Q: The target is the autoproteolytic subunit of translesion error-prone DNA polymerase V from Zooshikellaceae.

Target sequence: MDIESISPAKVIDTNELQTSPLYEYQVPAGFPSPATDFAASEVNLHDYLVKHQAATFFVRAKGDSMIDGRIQSDDLLVVDRSLEAKSGNIVIAALDGDLTVKQLKIKGARSWLVPMNPKFSPIELKEQDCMIWGVVVYIIHKSYP

Starting binder sequence: SLIVEANRRRLERAIGNPEAFNAAILALANAVFEHPELSRELIRLGTRLQREQEEVARRQRAQ

Predicted complex (target, then binder):
Amino acid sequence: MDIESISPAKVIDTNELQTSPLYEYQVPAGFPSPATDFAASEVNLHDYLVKHQAATFFVRAKGDSMIDGRIQSDDLLVVDRSLEAKSGNIVIAALDGDLTVKQLKIKGARSWLVPMNPKFSPIELKEQDCMIWGVVVYIIHKSYP
Amino acid sequence: SLIVEANRRRLERAIGNPEAFNAAILALANAVFEHPELSRELIRLGTRLQREQEEVARRQRAQ
């Protein structure tokens, strides 16, 4: 079994890890209880988002990284390099020295990086300076400006 | 630049060791973010050495 040691991931967009409490409101099945309708737990957000710390980094999306409204400018992307990218996955790719967000498409032995913007064409992975750097496992959108 | 050379050496020393190579790539990714003027060079470096690491790892599995 391939076992990787877990260590703190580096924050590429910021150099500091943030933690927050997680509060969940749950309605117990069959018997509502007003005094205990809330569940509270301690969540280290880093541990929640990062499963393979030695292979995980964060990327801030910028204005040309949109994927049909699923990724917006300033979204925080959690990227895991230890995962095998599969067809349909959103990936961070290096294209000609730039990092970009694309959707991976695999058909047989061929693979493409598909922009989710109809203005741009798919790019086959065997062309020139093109490599998948990791799989996007979370997209974190800040809804309050 | 000293930043690019440091990352090159770190990556090169880690080739053949997937765990160490991932750590070196994370350090390079941090450098890309901290030094926008070097980002293209650093990304090209990481891409090239990642291909070398994948080739070495493939050969190790075949043996």
């Amino acid at each position: 079994m391939d076992i990787e040691s877990i260590s703190p991931a580096k924050v590429i967009d910021t150099n500091e890890l943030q933690t927050s409490p997680l509060y969940e409101y749950q309605v117990p099945a069959g018997f509502p209880s007003p005094a205990t309708d809330f569940a509270a737990s301690e969540v280290n957000l880093h541990d929640y988002l990062v499963k393979h710390q030695a292979a995980t980094f964060f990327v801030r999306a910028k204005g040309d990284s949109m994927i049909d409204g699923r990724i917006q400018s300033d979204d925080l992307l959690v990227v895991d390099r230890s995962l095998e990218a599969k067809s349909g996955n959103i990936v961070i790719a290096a294209l000609d020295g730039d990092l970009t967000v694309k959707q991976l498409k695999i058909k047989g032995a061929r693979s493409w990086l598909v922009p989710m913007n109809p203005k741009f064409s798919p790019i086959e992975l065997k062309e020139q300076d093109c490599m998948i750097w990791g799989v996007v496992v979370y997209i974190i959108h800040k809804s309050y400006p | 630049s000293l930043i690019v050379e440091a990352n090159r050496r770190r990556l090169e020393r880690a080739i053949g060791n997937p765990e160490a190579f991932n750590a070196a790539i994370l350090a390079l990714a941090n450098a890309v973010f901290e030094h926008p003027e070097l980002s293209r060079e650093l990304i090209r470096l990481g891409t090239r050495l990642q291909r070398e690491q994948e080739e070495v790892a493939r050969r190790q599995r075949a043996q």

All structures and binding effects here are model predictions, so experiments might show something different.

Is the predicted effect on affinity of changing the binder's isoleucine 25 to glutamate positive, negative or null?

A: Negative. Ile25 rests against the target's Arg81, and with glutamate the binder cannot be placed reliably. Although opposite charges might attract, this spot probably needs a nonpolar side chain. The starting design remains the incumbent, the best so far.

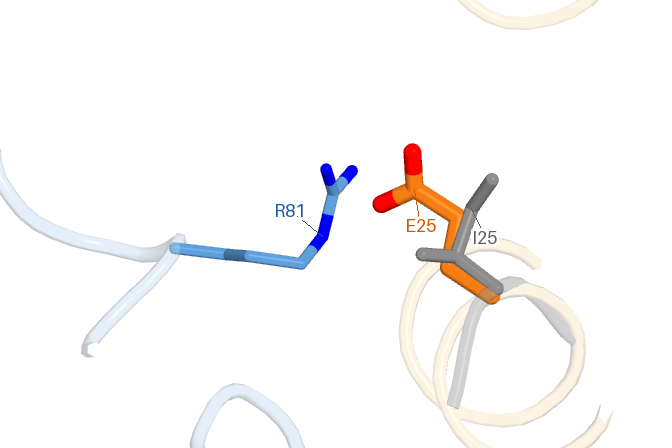
Isoleucine 25 to glutamate, laid onto the earlier pose, with the old side chain gray, the new one orange and the target's Arg81 blue. Dashes in these pictures mark polar contacts in a single prediction; the description keeps to bonds found in a majority of the models.

Q: Is leucine 28 to tryptophan, with isoleucine 43 to leucine, predicted to improve on the incumbent?

A: No, a step backward. Both original residues touch the target's Trp133, and Ile43 also meets its Gly97, Asp98 and Leu99. The binding mode becomes uncertain, perhaps because a snug fit is disturbed, but neither substitution can be singled out.

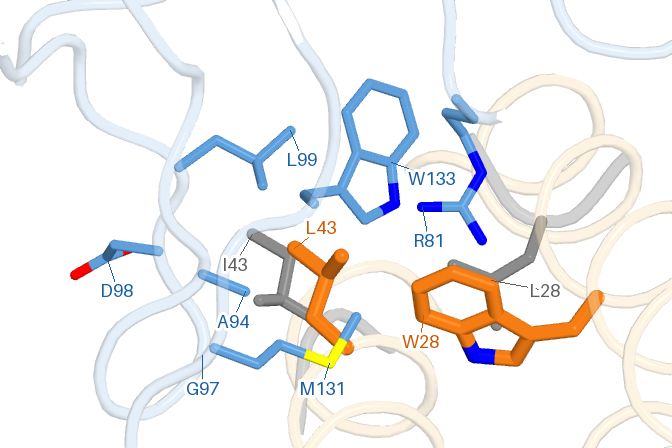
Leucine 28 to tryptophan and isoleucine 43 to leucine, near the target's Gly97, Asp98, Leu99 and Trp133.

Q: Is isoleucine 43 to methionine, with arginine 44 to asparagine, an upgrade?

A: No, a predicted downgrade, with no dependable placement. The binder's Arg44 lies against target Gly97 and hydrogen-bonds to the backbone of target Asp96. Asparagine may be too short to do that, while methionine may upset the neighboring packing.

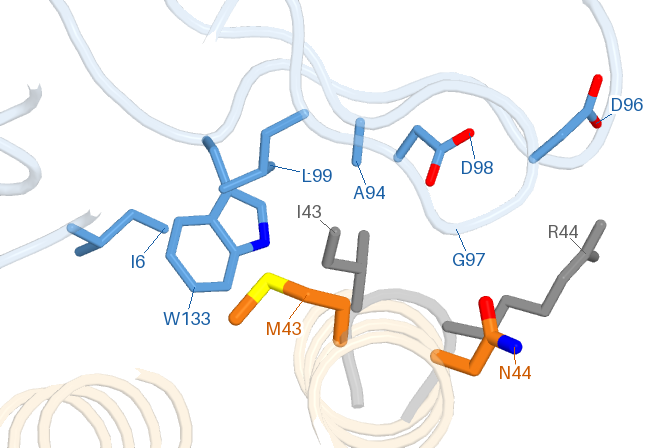
Isoleucine 43 to methionine and arginine 44 to asparagine, near the target's Asp96, Gly97, Leu99 and Trp133.

Q: Would serine 39 to glutamine make the design bind better or worse?

A: Neither; predicted binding is about the same. Serine has no lasting contact, and glutamine only grazes the target's Gly97. The binder's Thr47 loses its hydrogen bond to target Trp133 at no evident cost. The incumbent stays.

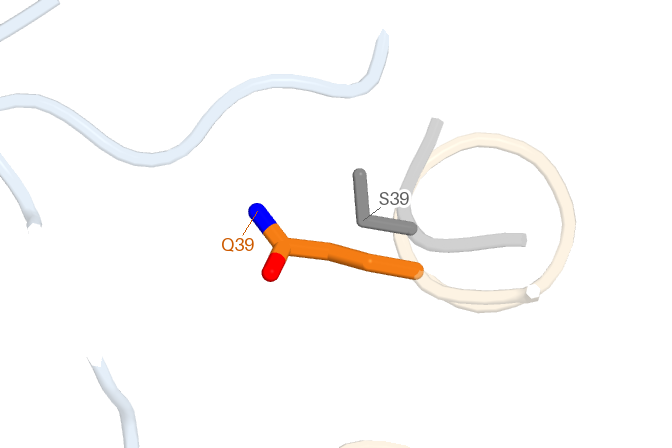
Serine 39 to glutamine, with no target residue close enough to draw.

Q: Rate leucine 26 to phenylalanine plus arginine 44 to glutamate: helps, hurts or neutral?

A: Hurts, by prediction, and the pose is left in doubt. Leu26 sits against the target's Ala54, Ala55 and Phe57, where a ring may be too bulky. Glutamate also brings negative charge toward target Asp96. Either could be responsible.

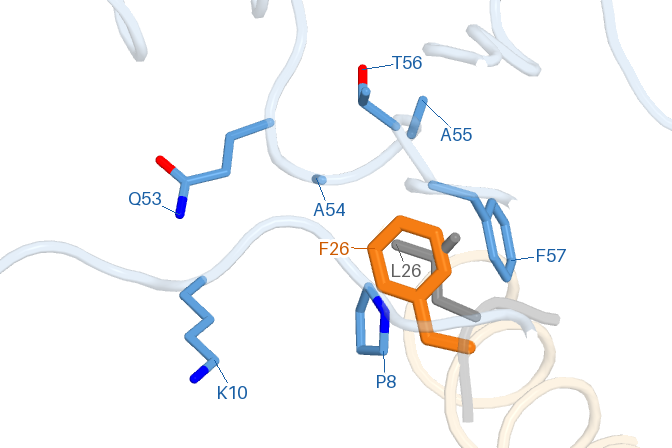
Leucine 26 to phenylalanine, beside the target's Ala54, Ala55 and Phe57.

Q: Is the effect of phenylalanine 33 to histidine plus threonine 47 to histidine positive, negative or null?

A: Negative in the model, which finds no convincing arrangement. Phe33 has no steady partner here, whereas Thr47 touches target Met131 and hydrogen-bonds to target Trp133. Crowding at position 47 is plausible, though the pair leaves that unproven.

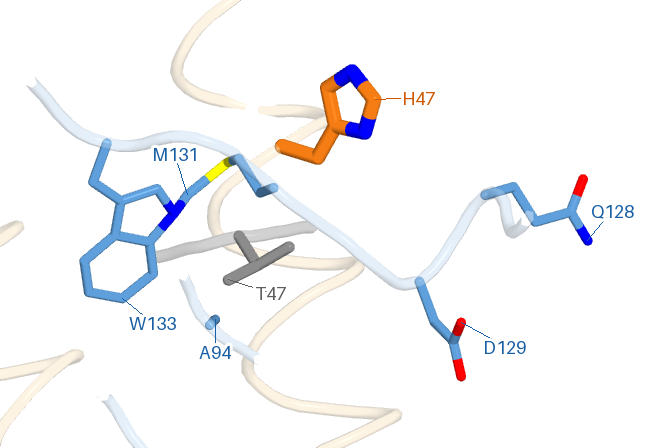
Threonine 47 to histidine, near the target's Met131 and Trp133.

Q: Is glycine 46 to alanine predicted to be an improvement?

A: No, roughly equal, so it is not kept. The added methyl group settles against the target's Trp133, which glycine hardly reaches. However, the binder's Leu28 loses its packing on that ring and Thr47 its hydrogen bond, so the changes may cancel.

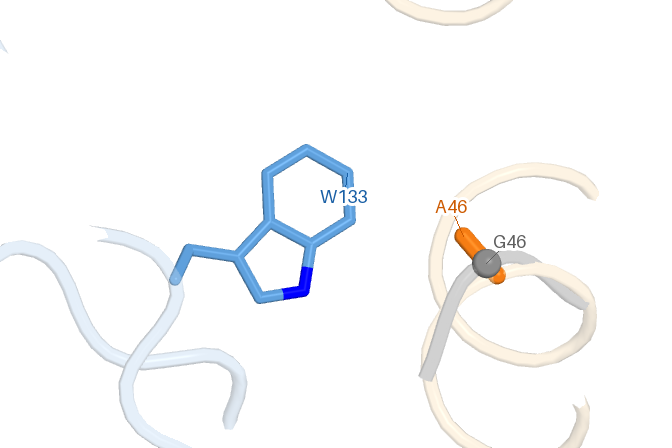
Glycine 46 to alanine, beside the target's Trp133.

Q: Is arginine 51 to valine an upgrade?

A: More of a predicted sidegrade, and the incumbent stays. Valine keeps the contact with target Met131 but gives up the hydrogen bond to the backbone of target Gln128. Elsewhere, the binder's Ala29 picks up target Ile6.

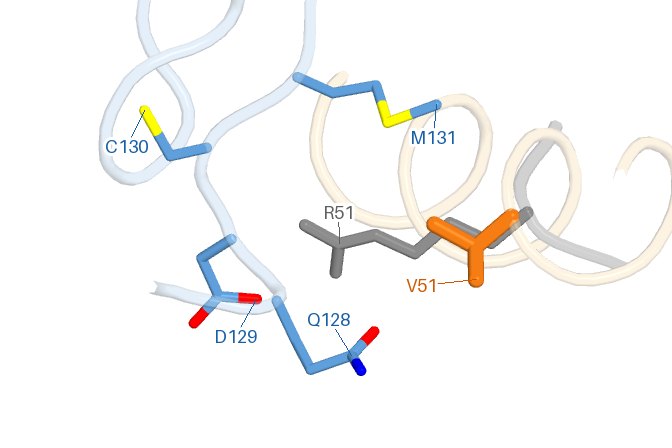
Arginine 51 to valine, near the target's Gln128 and Met131.

Q: Would a design with arginine 51 to tyrosine bind better or worse than the incumbent?

A: About the same, as modelled, and it is set aside. Tyrosine leans on the target's Glu127 and Met131 without arginine's hydrogen bond. Arginine, valine and tyrosine all reach Met131, which may explain this position's tolerance.

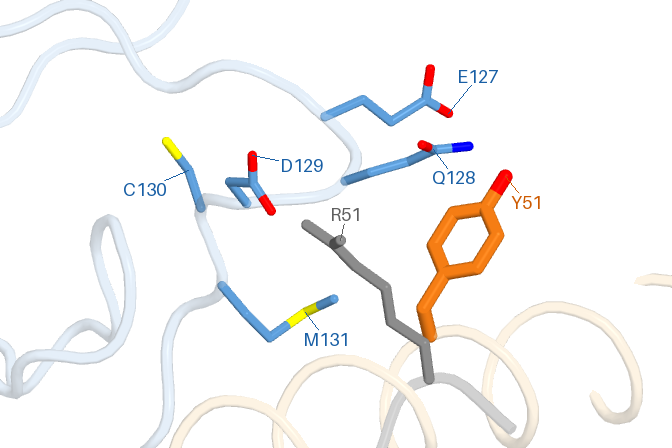
Arginine 51 to tyrosine, near the target's Glu127, Gln128 and Met131.

Q: Does leucine 28 to arginine, with asparagine 30 to tyrosine, help, hurt or do neither?

A: It is predicted to hurt, leaving no trustworthy pose. Leu28 offers the target's Trp133 a nonpolar surface, while Asn30 has no regular contact. Burying a charge at position 28 could be costly, although tyrosine may contribute.

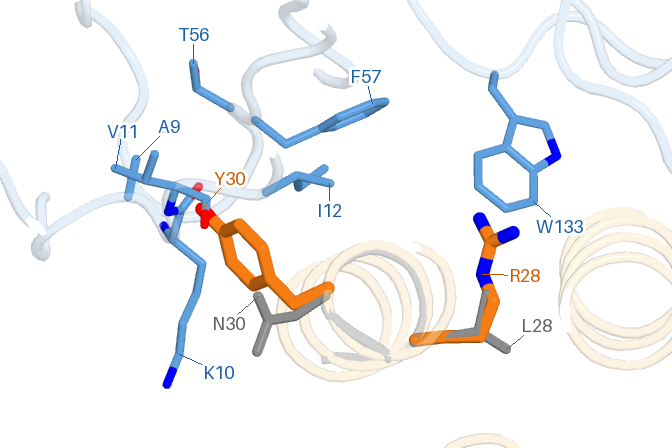
Leucine 28 to arginine and asparagine 30 to tyrosine, laid onto the earlier pose, with the target's Lys10, Phe57 and Trp133.

Q: Is the effect of glutamate 34 to methionine positive, negative or null?

A: Null, as computed, so the incumbent stands. Neither side chain holds a contact with the target. The binder's Arg51 loses its bond to the backbone of target Gln128, which again looks dispensable.

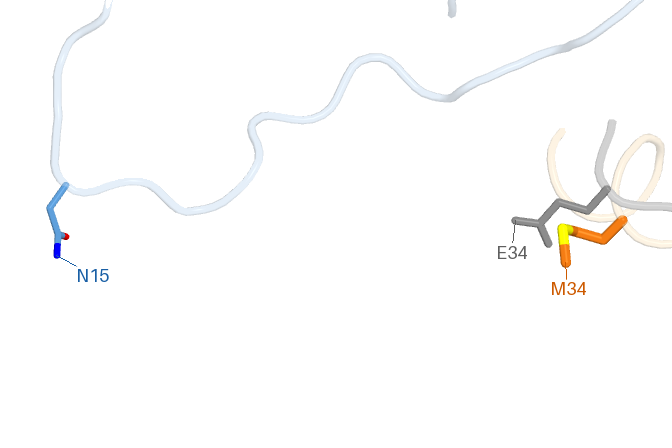
Glutamate 34 to methionine, with the target's Asn15.

Q: Is isoleucine 43 to methionine alone predicted to improve on the incumbent?

A: No, a step backward. Isoleucine's fit against the target's Gly97, Asp98, Leu99 and Trp133 gives way to an uncertain pose, even with the binder's Arg44 intact. This site seems to prefer a compact side chain branched near the backbone.

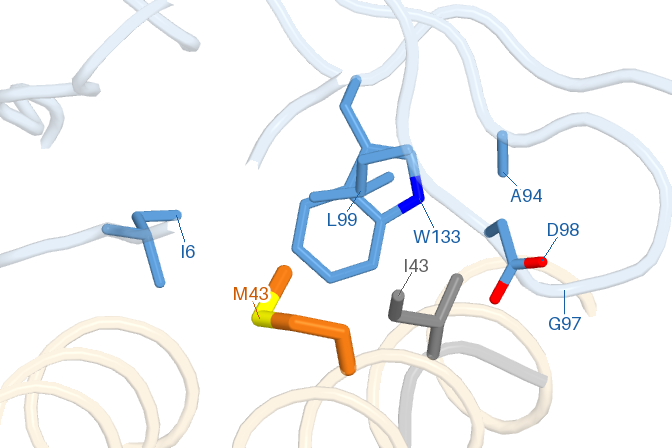
Isoleucine 43 to methionine, among the target's Gly97, Asp98, Leu99 and Trp133.

Q: Is asparagine 22 to phenylalanine, with arginine 40 to lysine, an upgrade?

A: No, a modelled downgrade, without a reliable placement. Asn22 hydrogen-bonds to target Arg81, while Arg40 bonds to the backbone of target Asp96 and forms a salt bridge with target Asp98. Phenylalanine cannot replace the amide's bond, and lysine keeps the charge but offers fewer hydrogen bonds. Either change may matter.

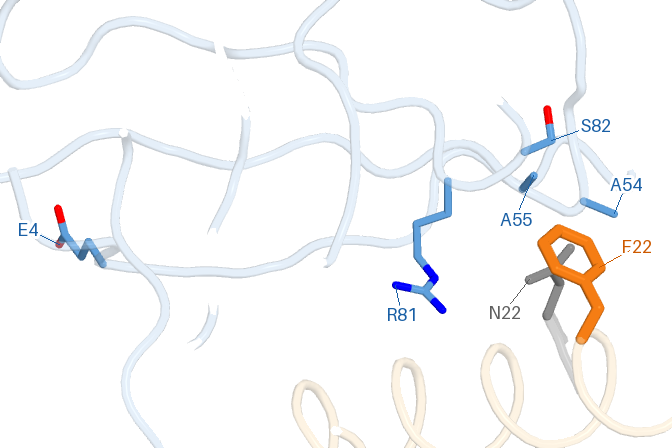
Asparagine 22 to phenylalanine, near the target's Ala55, Arg81 and Ser82.

Q: Would leucine 26 to valine plus valine 32 to isoleucine give better or worse binding?

A: Better, by prediction, and this design becomes the incumbent. Val26 keeps the target's Ala55 and Phe57 and trades its Ala54 for Thr56. Ile32 reaches target Trp133, whereas valine had no steady contact.

Elsewhere, the binder's Asn22 gains packing on target Ala55 and Arg81. Trp133 gains contact with the binder's Ile25 but loses those with its Ile43 and Thr47. The binder may be seated more snugly, though neither substitution can take the credit alone.

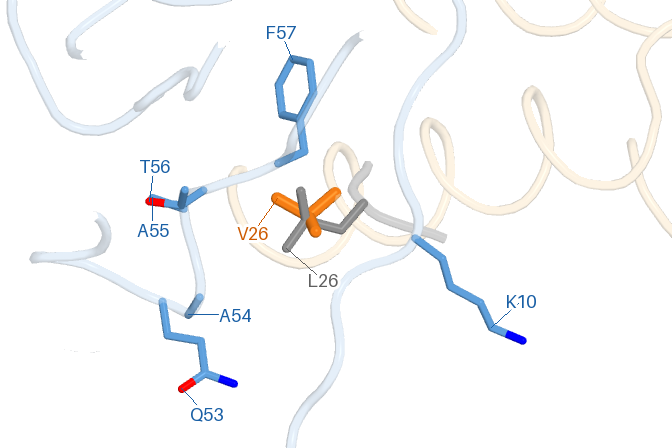
Leucine 26 to valine, beside the target's Ala55, Thr56 and Phe57.

Q: Rate asparagine 22 to tyrosine: helps, hurts or neutral?

A: Hurts badly in the prediction. Asn22 nestles against the target's Ala55 and Arg81, hydrogen-bonding to the latter, and with tyrosine no credible pose emerges. As with the design carrying phenylalanine here, a large ring may not fit where a small amide does.

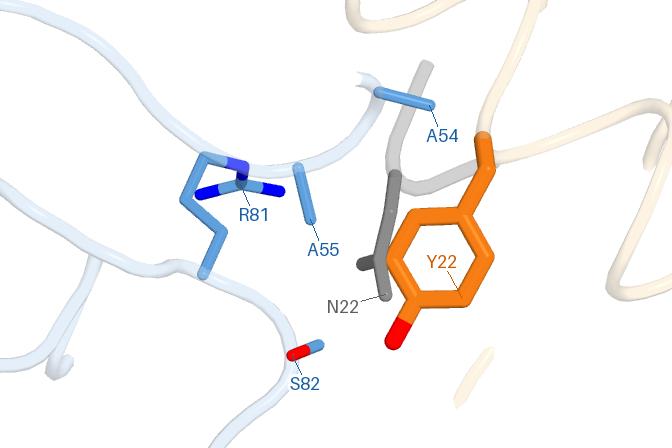
Asparagine 22 to tyrosine, near the target's Ala55 and Arg81.

Q: Is the effect of phenylalanine 33 to glycine positive, negative or null?

A: Positive, as computed, and the substitution joins the incumbent. By now Phe33 lies against the target's Pro8, whereas glycine merely brushes its Ile6. Farther away, the binder's Arg51 gains a salt bridge with target Asp129. Removing the ring may let the binder settle differently, but the local contacts do not explain the gain.

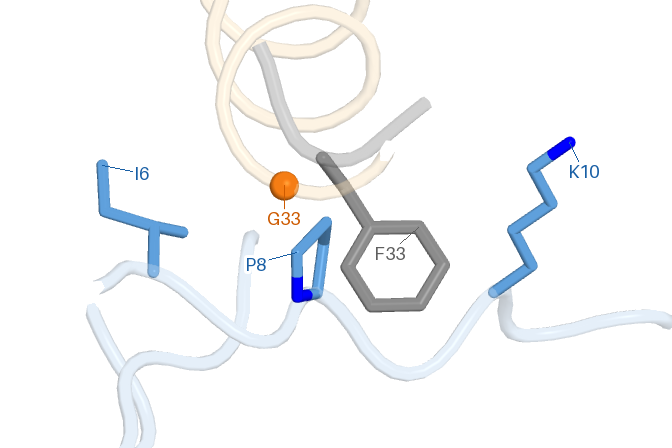
Phenylalanine 33 to glycine, near the target's Ile6, Pro8 and Lys10.

Q: Is isoleucine 25 to methionine predicted to improve on the incumbent?

A: Yes, an improvement, and it is kept. Both side chains touch the target's Arg81 and Trp133, so the partners alone give no explanation. Flexible methionine may fill the space better while staying nonpolar, unlike glutamate.

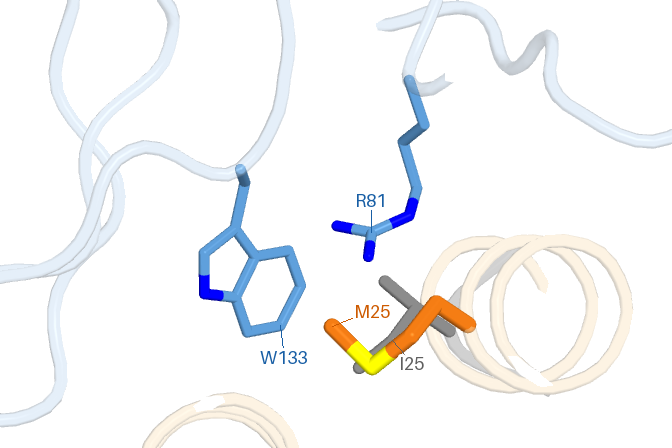
Isoleucine 25 to methionine, beside the target's Arg81 and Trp133.

Q: Which design is best overall?

A: The one combining leucine 26 to valine, valine 32 to isoleucine, phenylalanine 33 to glycine and isoleucine 25 to methionine. It is predicted to bind far better than the start, with a confidently modelled interface.

Its sequence: SLIVEANRRRLERAIGNPEAFNAAMVALANAIGEHPELSRELIRLGTRLQREQEEVARRQRAQ

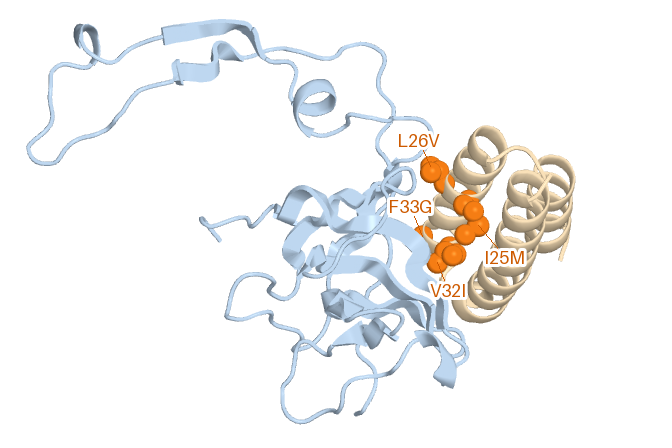
The whole final complex, with the target pale blue, the binder pale orange and side chains that differ from the start as orange spheres.

Q: What does this target want from a binder?

A: The predictions favor moderately sized nonpolar side chains on the binder's second helix: Met25, Leu28 and Ile32 around target Trp133, and Val26 and Ala29 against target Phe57. On the third helix, they favor Ile43 against the target's Gly97, Asp98 and Leu99.

Polar contacts complete the interface. The binder's Asn22 and Gln50 hydrogen-bond to target Arg81, and Gln50 also to the backbone of target Ile132. The binder's Arg40, Arg44 and Arg51 pair with target Asp98, Asp96 and Asp129 respectively, although position 51 tolerates valine or tyrosine in the starting design.

In the binder, the predictions prefer glycine to phenylalanine at 33, and argue against tyrosine at 22, glutamate at 25 and methionine at 43. Rings at 26, 28 or 47, charge at 28 and replacement of Arg40 or Arg44 also look unfavorable, but that evidence comes only from paired substitutions.